Side-chain preferences at a nanobody interface with YosT

A helical tryptophan, with a phenylalanine one turn away, marks the site considered here on YosT, an SPbeta prophage-derived putative transcriptional regulator from Bacillus subtilis. The binder is a 125-residue nanobody that meets this site mainly through CDR3, the third of its binding loops. Structures and binding changes are computed rather than measured, the latter reflecting how a prediction model rates each variant's interface.

Target sequence: MKITIEELPELRIAYFRNVGEYGGKQNKELMESFKKWAQLNGVFHNSVILGIPQDDPSITPKEECRYDVGVVLNEDFNVLQPAQVGKLPGGKYAVFLLDHTKEAVSEFWGNIFSEIEKNSLTMRGEPIIERYTSQMIDNHLCEVLVPIQ

Starting nanobody: EVQLVESGGGLVQPGGSLTLSCAASGFTIDAFSAAWYRQAPGKKRELVAGISSDGRTRYMDSVKGRFTISRDNAKNSVYLQMNSLRAEDTAVYYCATIVWGAFAWYEEPTKSELWGQGTLVTVSS

Numbering is sequential along each chain, with no antibody scheme. Swapped residues always belong to the binder, and the partners they touch to the target. Each round starts from the best design so far.

Round 1 tests Thr57Met/Ala104Val/Thr110Tyr. In CDR3, Ala104 rests on the target's Met31 and Tyr67 and Thr110 grazes Trp109, while Thr57 in CDR2 brushes Ile59. With these swaps introduced, predicted affinity falls, and the starting design stays. Val104 keeps the alanine's contacts, Tyr110 gains the helix around Trp109, and Met57 finds no steady partner. The binder's Trp100 loses the target's Pro53, which may contribute, but no single swap can be blamed.

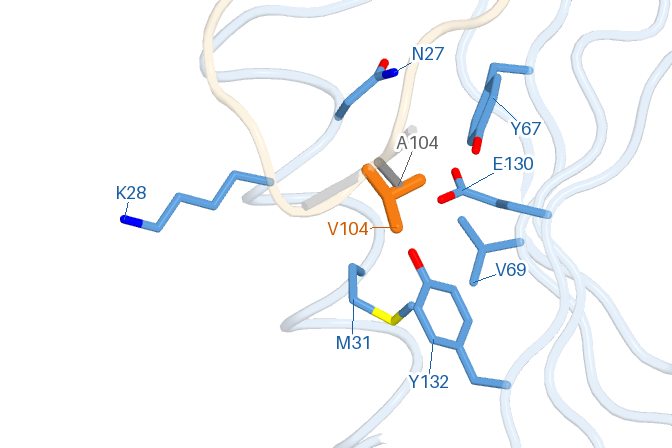
Ala104Val, with the old side chain gray, the new one orange, and target residues including Met31, Tyr67 and Glu130 blue. The close-ups each come from a single predicted structure, whose polar contacts are dashed; the discussion ignores those that don't recur across predictions.

Round 2 makes Ser33Lys/Gly50Leu/Phe103Val/Ala104Gln. Ser33 in CDR1 hydrogen-bonds to the target's Asp56, Gly50 in CDR2 skims Ser58 and Ile59, and Phe103, beside Ala104, sits among Val105, Trp109, Glu130 and Val144. In our computational screen, the set is predicted to weaken binding and is dropped. Lys33 forms a salt bridge with Asp56, but the binder shifts, Val103 moving toward Tyr22 and Gln104 toward Val105. Vacating a largely hydrophobic pocket may outweigh the new polar bonds.

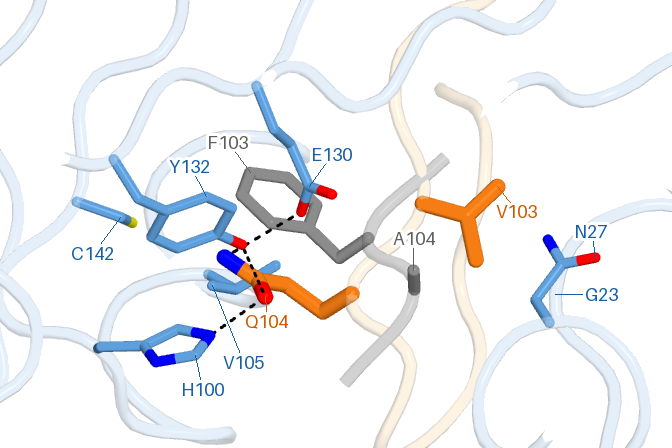
Phe103Val/Ala104Gln near the target's Gly23, His100, Val105 and Glu130.

Round 3 introduces Arg58Phe/Trp100Tyr/Phe103Asn. Arg58 in CDR2 lies along target residues Ile59 to Pro61, Trp100 in CDR3 touches Tyr22, Pro53, Asp55 to Pro57 and Pro127, and Phe103 occupies its pocket. The swaps render the modelled binder about as potent at binding as before and are not kept. Phe58 and Tyr100 preserve most of the packing, while Asn103 trades hydrophobic contacts for a hydrogen bond to His100, possibly a compensation.

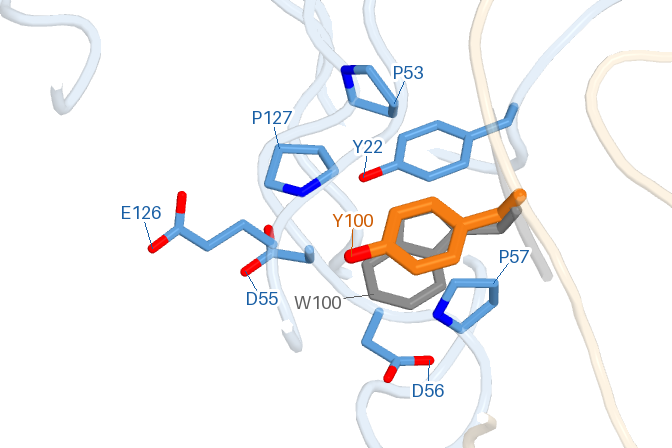
Trp100Tyr among the target's Tyr22, Pro53, Asp56 and Pro57.

Round 4 examines Ala31Trp/Thr97Leu/Phe103Tyr. Ala31 in CDR1 touches the target's Met123 and Arg124, Thr97 in CDR3 meets Phe113, and Phe103 lies against Trp109. With these in place, computed affinity holds steady, and the starting design remains. Trp31 lies on Thr122 and Met123, Leu97 stays on Phe113, and Tyr103 adds a hydrogen bond to Trp109. The extra bulk seems tolerated without net benefit.

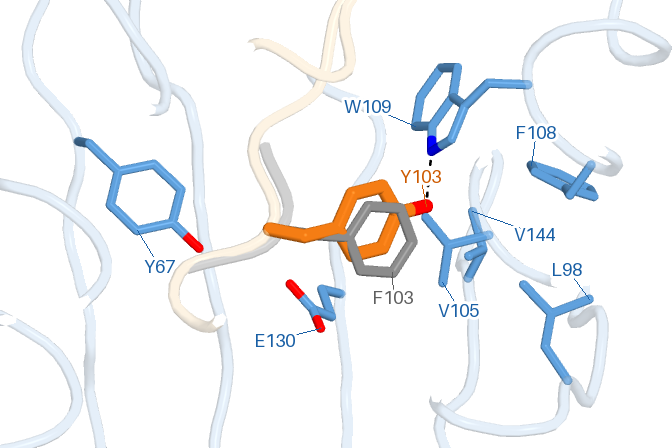
Phe103Tyr beside the target's Val105, Trp109, Glu130 and Val144.

Round 5 tests Ala31Gly/Phe103Met/Ser112Ile. Ala31 and Phe103 sit as before, and Ser112 in CDR3 touches the target's Trp109 and Phe113, bonding to the Trp109 backbone. Our screen predicts much stronger binding, and this becomes the best design so far. Gly31 makes a backbone hydrogen bond with Gly125, Met103 keeps the phenylalanine's packing partners, and Ile112 rests on Trp109. Flexible methionine may fit the pocket more easily, and glycine may allow a closer approach, but the credit cannot be divided.

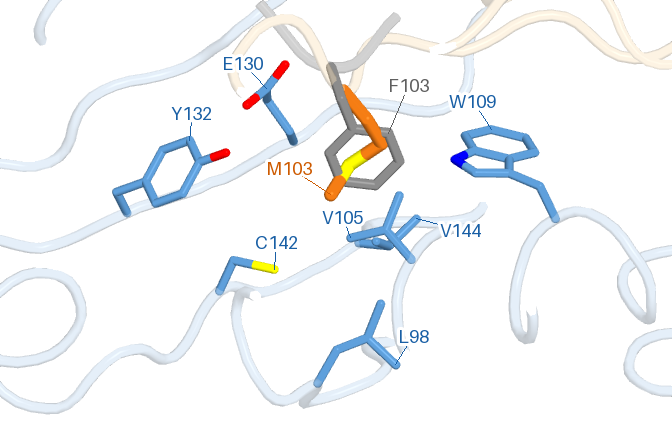
Phe103Met among the target's Val105, Trp109, Glu130 and Val144.

Round 6 makes Ser52Tyr/Tyr106Thr/Ile112Tyr. Ser52 in CDR2 touches the target's Ile59, Ile112 touches Trp109, and Tyr106 in CDR3 covers His100 to Lys102 and Val105, with hydrogen bonds to the backbone. The swaps render the binder far less potent in predicted binding and are discarded. Both new tyrosines find packing, but Thr106 scarcely reaches the target, suggesting that it is too short.

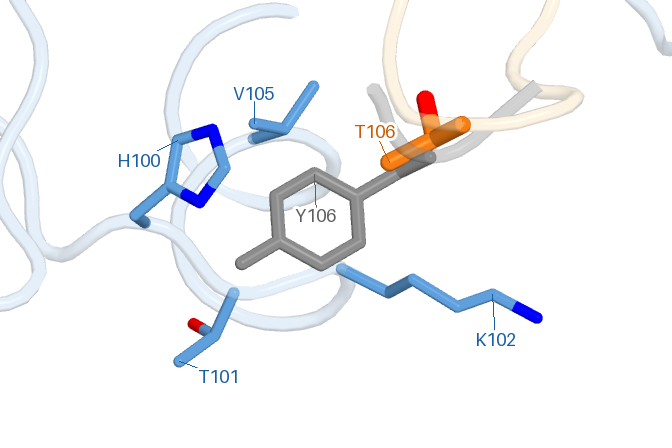
Tyr106Thr beside the target's His100, Thr101, Lys102 and Val105.

Round 7 pairs Trp105Glu/Thr110Tyr in CDR3. Trp105 lies against the target's Met31, His100 and Tyr132, bonding to the last, while Thr110 now skims Tyr22, Gly23 and Asn27. With the pair introduced, predicted affinity is about level, and neither is kept. Glu105 forms a salt bridge with Lys35 but approaches the like-charged Glu32, and Tyr110 settles on Tyr22 and Pro57. Gains and losses may cancel.

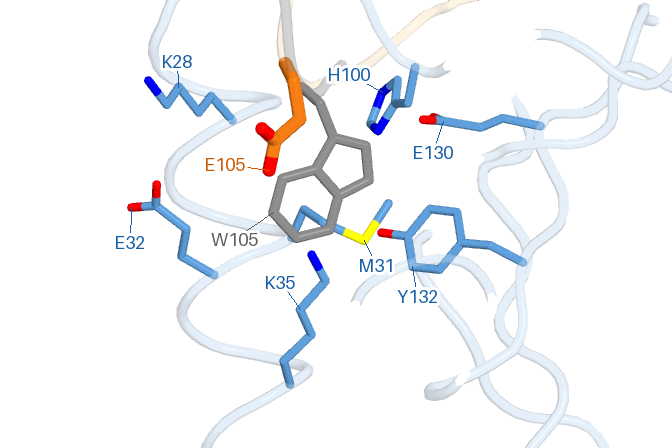
Trp105Glu near the target's Met31, Glu32, Lys35 and His100.

Round 8 introduces Asp30Leu/Thr97Met/Trp100Met/Ala104Asp. Asp30 in CDR1 and Thr97 make only glancing contact, Trp100 bonds to the target backbone at Pro53, Asp55 and Ile128, and Ala104 touches Asn27, Met31 and Tyr67. The screen predicts greatly weakened binding, and the set is dropped. Leu30 and Met97 gain packing, but Met100 loses the hydrogen bonds and Asp104 the alanine's packing. A carboxylate close to the target's Glu130 is plausibly a further cost.

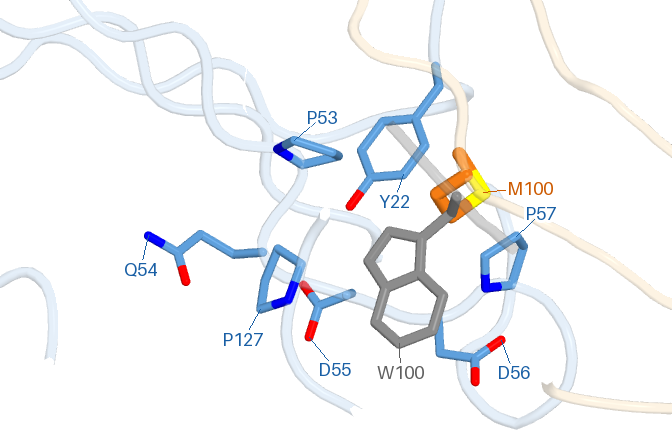
Trp100Met among the target's Tyr22, Pro53, Asp55 and Pro57.

Round 9 examines Arg56Leu/Thr110Met. Arg56 in CDR2 leans on the target's Ile59, and Thr110 lies loosely near Tyr22. The pair renders the modelled binder much less potent at binding and is set aside. Leu56 has no lasting partner, Met110 reaches Trp109, and the binder's Phe32 moves from Phe113 and Ile116 toward Arg124 and Gly125. These contacts do not readily explain so large a loss.

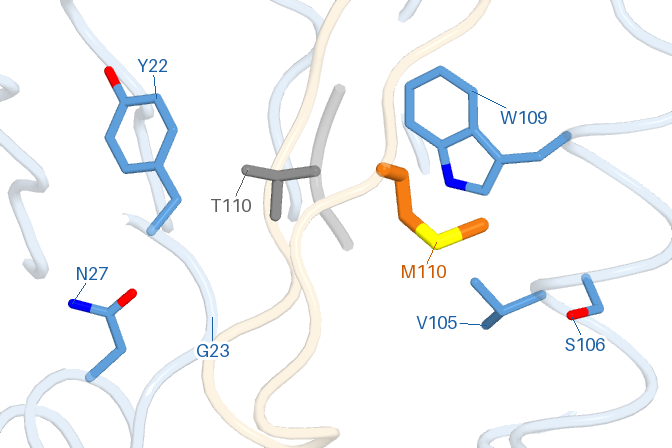
Thr110Met with the target's Tyr22, Asn27, Val105 and Trp109.

Round 10 tests Ser52Asp/Asp54Arg/Trp100Tyr/Lys111Ile. In CDR2, Ser52 touches the target's Ile59 and Asp54 has no stable partner; in CDR3, Trp100 covers the Pro53 to Pro57 stretch and Lys111 touches Pro57. With these introduced, predicted affinity rises, and all are carried forward. The binder shifts, with Tyr100 bonding to the Pro53 backbone, Ile111 covering Pro57 and Ser58, and Asp52 staying on Ile59. A better fit to this loop may outweigh the approach of Arg54 to the like-charged Arg66, though no swap is isolated.

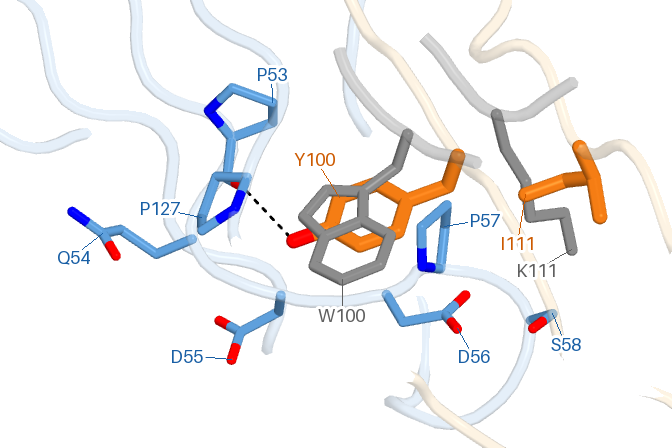
Trp100Tyr/Lys111Ile along the target's Pro53, Asp56, Pro57 and Ser58.

Round 11 makes Tyr106Leu/Thr110Tyr. Tyr106 lies on the target's Thr101, Lys102 and Val105, with hydrogen bonds to the backbone, and Thr110 now touches Trp109. The screen predicts slightly stronger binding, making this the best design so far. Leu106 gives up those bonds but holds Lys102 and Val105, while Tyr110 spreads over Val105, Ser106 and Trp109 and bonds to Ser106. Broader coverage of the helix may help, but only in context, since Tyr110 brings no net gain in rounds 1 and 7.

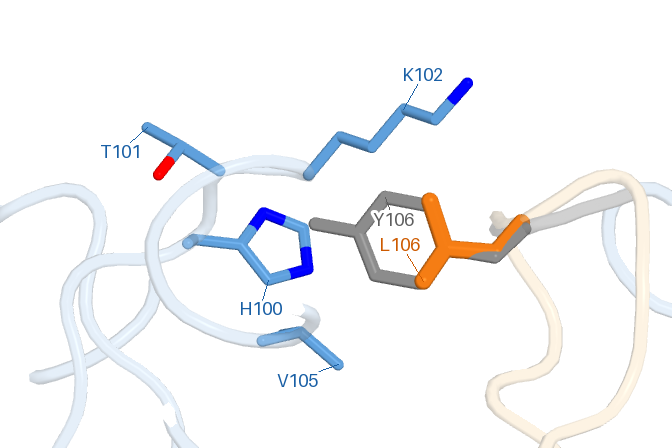
Tyr106Leu beside the target's Thr101, Lys102 and Val105.

Round 12 pairs Ser53Thr/Trp105Glu. Ser53 in CDR2 has no steady contact, whereas Trp105 now bonds to the target's His100 and Tyr132 and touches Thr101, Lys102 and Val105. The swaps render the binder less potent in predicted binding and are not kept. The binder shifts, Thr53 meets Gly125, and Glu105 again sits near Lys35 and Glu32. Its salt bridge probably fails to repay the loss of the indole.

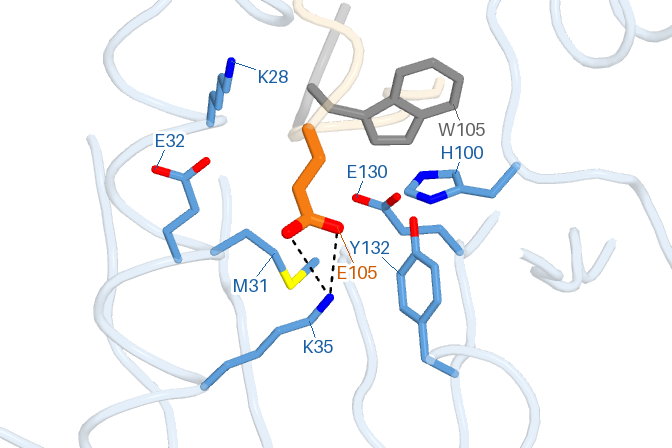
Trp105Glu with the target's Glu32, Lys35, His100 and Tyr132.

Round 13 introduces Trp105Glu/Pro109Val, replacing the same tryptophan and a CDR3 proline that rests on the target's Pro57. With both in place, computed affinity falls, and they are dropped. Val109 turns to Tyr22, and Glu105 meets the same mixed charges. The repetition points toward glutamate as a liability, perhaps offset in round 7 by the accompanying Thr110Tyr.

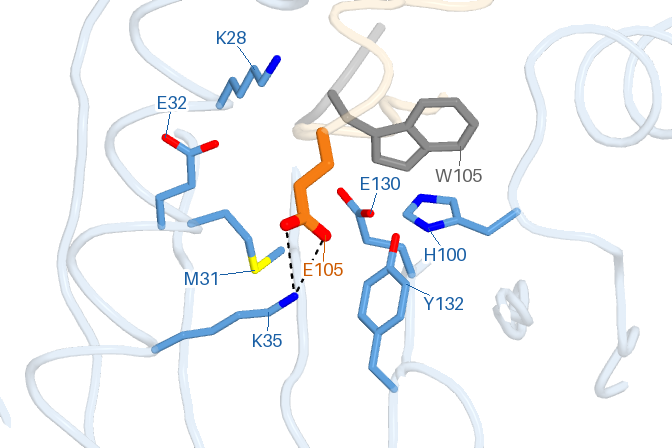
Trp105Glu beside the target's Met31, Glu32, Lys35 and Tyr132.

Round 14 examines Ser33Glu/Tyr100Arg. Both original residues touch the target's Asp56, the serine through a hydrogen bond, and Tyr100 also bonds to the Pro53 backbone. The screen predicts far weaker binding, and the pair is discarded. The model cannot place this binder reliably, so new contacts are unknown. Repulsion between Glu33 and Asp56 and loss of the aromatic ring are both possible causes.

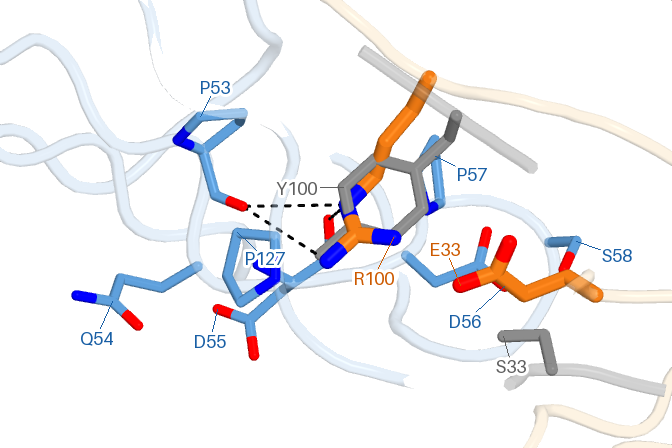
Ser33Glu/Tyr100Arg with the target's Pro53, Asp55, Asp56 and Pro57.

Round 15 tests Tyr100Trp/Glu107Gly/Tyr110Leu. Tyr100 lies on the target's Pro53 to Pro57 stretch, Glu107 in CDR3 brushes Tyr22 to Gly24, and Tyr110 bonds to Ser106. The swaps render the modelled binder less potent at binding and are set aside. Trp100 regains its wider contacts, but Leu110 loses Ser106 and the binder shifts. The lost hydrogen bond or the altered seating may outweigh the larger ring's reach.

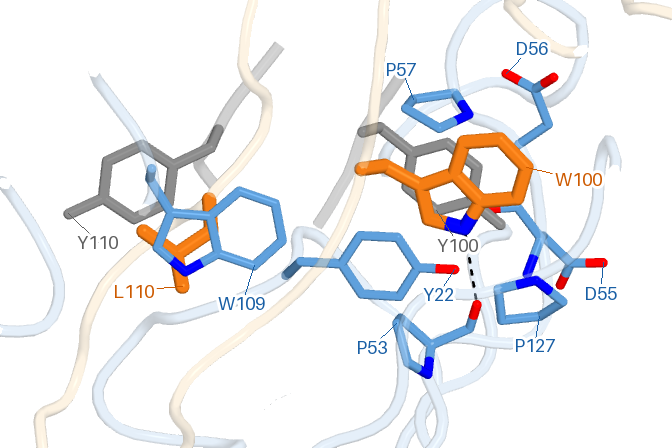
Tyr100Trp/Tyr110Leu near the target's Tyr22, Pro53, Pro57 and Trp109.

Round 16 makes Phe32Tyr/Arg56Thr/Trp105Leu/Pro109Ile. Phe32 in CDR1 covers the target's Met123 to Gly125, Arg56 now forms a salt bridge with Glu64, Trp105 bonds to His100 and Tyr132, and Pro109 touches Pro57. With these introduced, predicted affinity drops, and none is kept. Tyr32 moves toward Phe113 and Ile109 to Tyr22, Thr56 disengages, and Leu105 packs without hydrogen bonds. The lost polar interactions are a plausible cause.

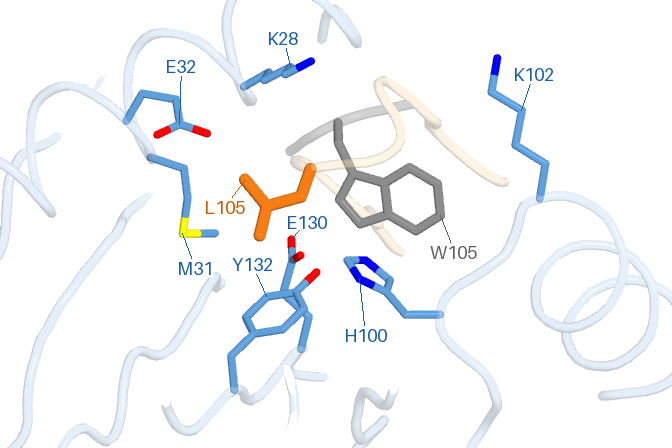
Trp105Leu among the target's Met31, His100 and Tyr132.

Round 17 pairs Phe32Leu/Ile112Ala. Phe32 lies on the target's Met123 loop, and Ile112 spans Trp109 and Phe113. The screen predicts weaker binding, so the best design so far stands. Leu32 retains only Met123 and Ala112 only Phe113, while the binder's Arg54 loses a salt bridge with Asp55. Both smaller side chains cover less surface, which probably contributes.

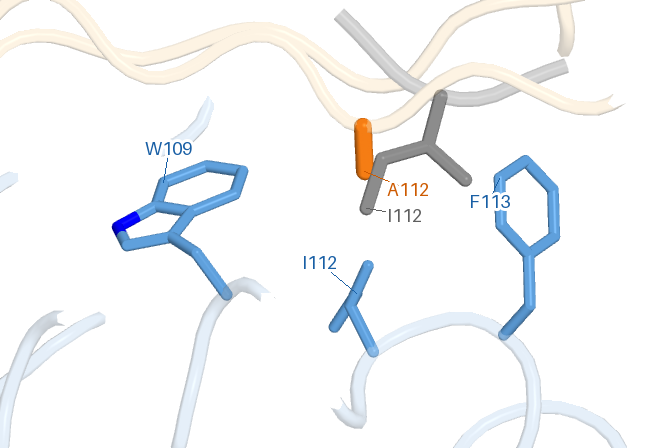
Ile112Ala beside the target's Trp109, Ile112 and Phe113.

Round 18 introduces Phe32His/Glu108Tyr. Phe32 covers the same loop, and Glu108 in CDR3 has no regular partner. The pair renders the binder far less potent in predicted binding and is dropped. Tyr108 gains the target's Gly23, Val105 and Ser106, but His32 keeps only Gly125, and the binder's Arg58 releases Ser58 and Ile59. The new contacts seem to come at the expense of others across the site.

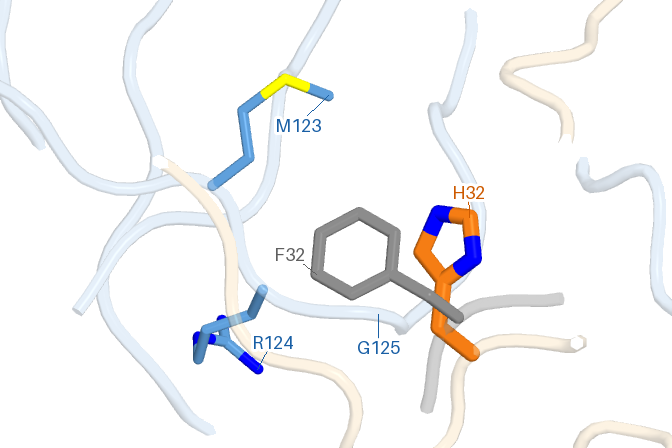
Phe32His beside the target's Met123, Arg124 and Gly125.

Round 19 examines Phe32Ile/Glu107Gly/Pro109Val. Phe32 rests on the target's Met123 loop, Glu107 skims Tyr22 to Gly24, and Pro109 touches Pro57. With these introduced, computed affinity holds about steady, and they are not adopted. Ile32 keeps only Met123, Val109 meets Tyr22, and Gly107 forms a backbone hydrogen bond with Gly24. These gains may balance the reduced packing and the salt bridges lost by the binder's Arg54 and Arg56.

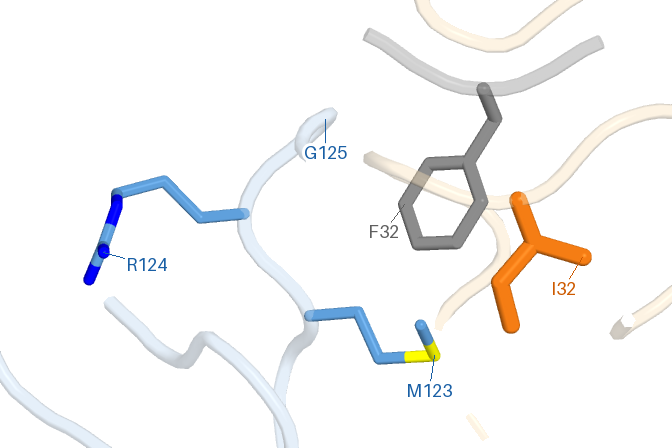
Phe32Ile beside the target's Met123, Arg124 and Gly125.

The best design overall comes from round 11 and carries Ala31Gly/Ser52Asp/Asp54Arg/Trp100Tyr/Phe103Met/Tyr106Leu/Thr110Tyr/Lys111Ile/Ser112Ile. It is predicted to bind far better than the starting nanobody, and its interface is modelled with confidence.

Final sequence: EVQLVESGGGLVQPGGSLTLSCAASGFTIDGFSAAWYRQAPGKKRELVAGIDSRGRTRYMDSVKGRFTISRDNAKNSVYLQMNSLRAEDTAVYYCATIVYGAMAWLEEPYIIELWGQGTLVTVSS

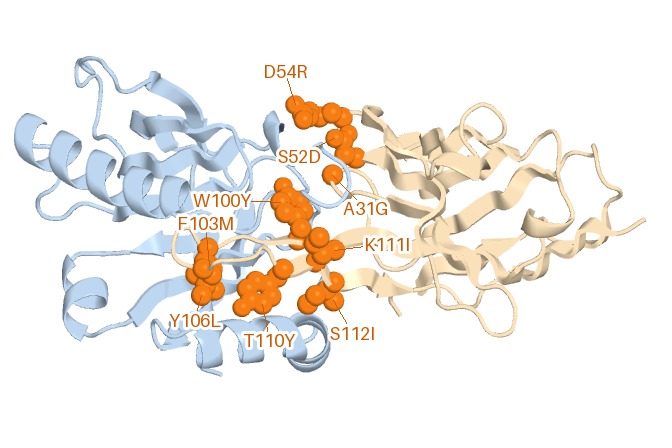
The final complex, with the target pale blue, the binder pale orange, and side chains that differ from the start as orange spheres.

Because every swap arrives with others, the preferences at single positions remain inferences. The predictions favor a largely hydrophobic CDR3 around the target's Val105, Trp109 and Phe113: methionine at binder position 103, a side chain with at least leucine's reach at 106, tyrosine at 110 and isoleucine at 112. They also favor aromatic residues able to hydrogen-bond, at 100 against the target's Pro53 to Pro57 stretch and at 105 against His100 and Tyr132, together with a small alanine at 104 and isoleucine at 111.

Around this core, the favored binder has Gly31 and Phe32 by the target's Met123 loop, Ser33 on Asp56, and arginines at 54 and 56 facing Asp55 and Glu64. The predictions generally disfavor designs with acidic residues at binder positions 33, 104 or 105, no ring at 100, no arginine at 56, or short side chains at 106 or 112. They reward added contact mainly when the binder keeps its hold on both the target's Trp109 helix and its Asp56 loop.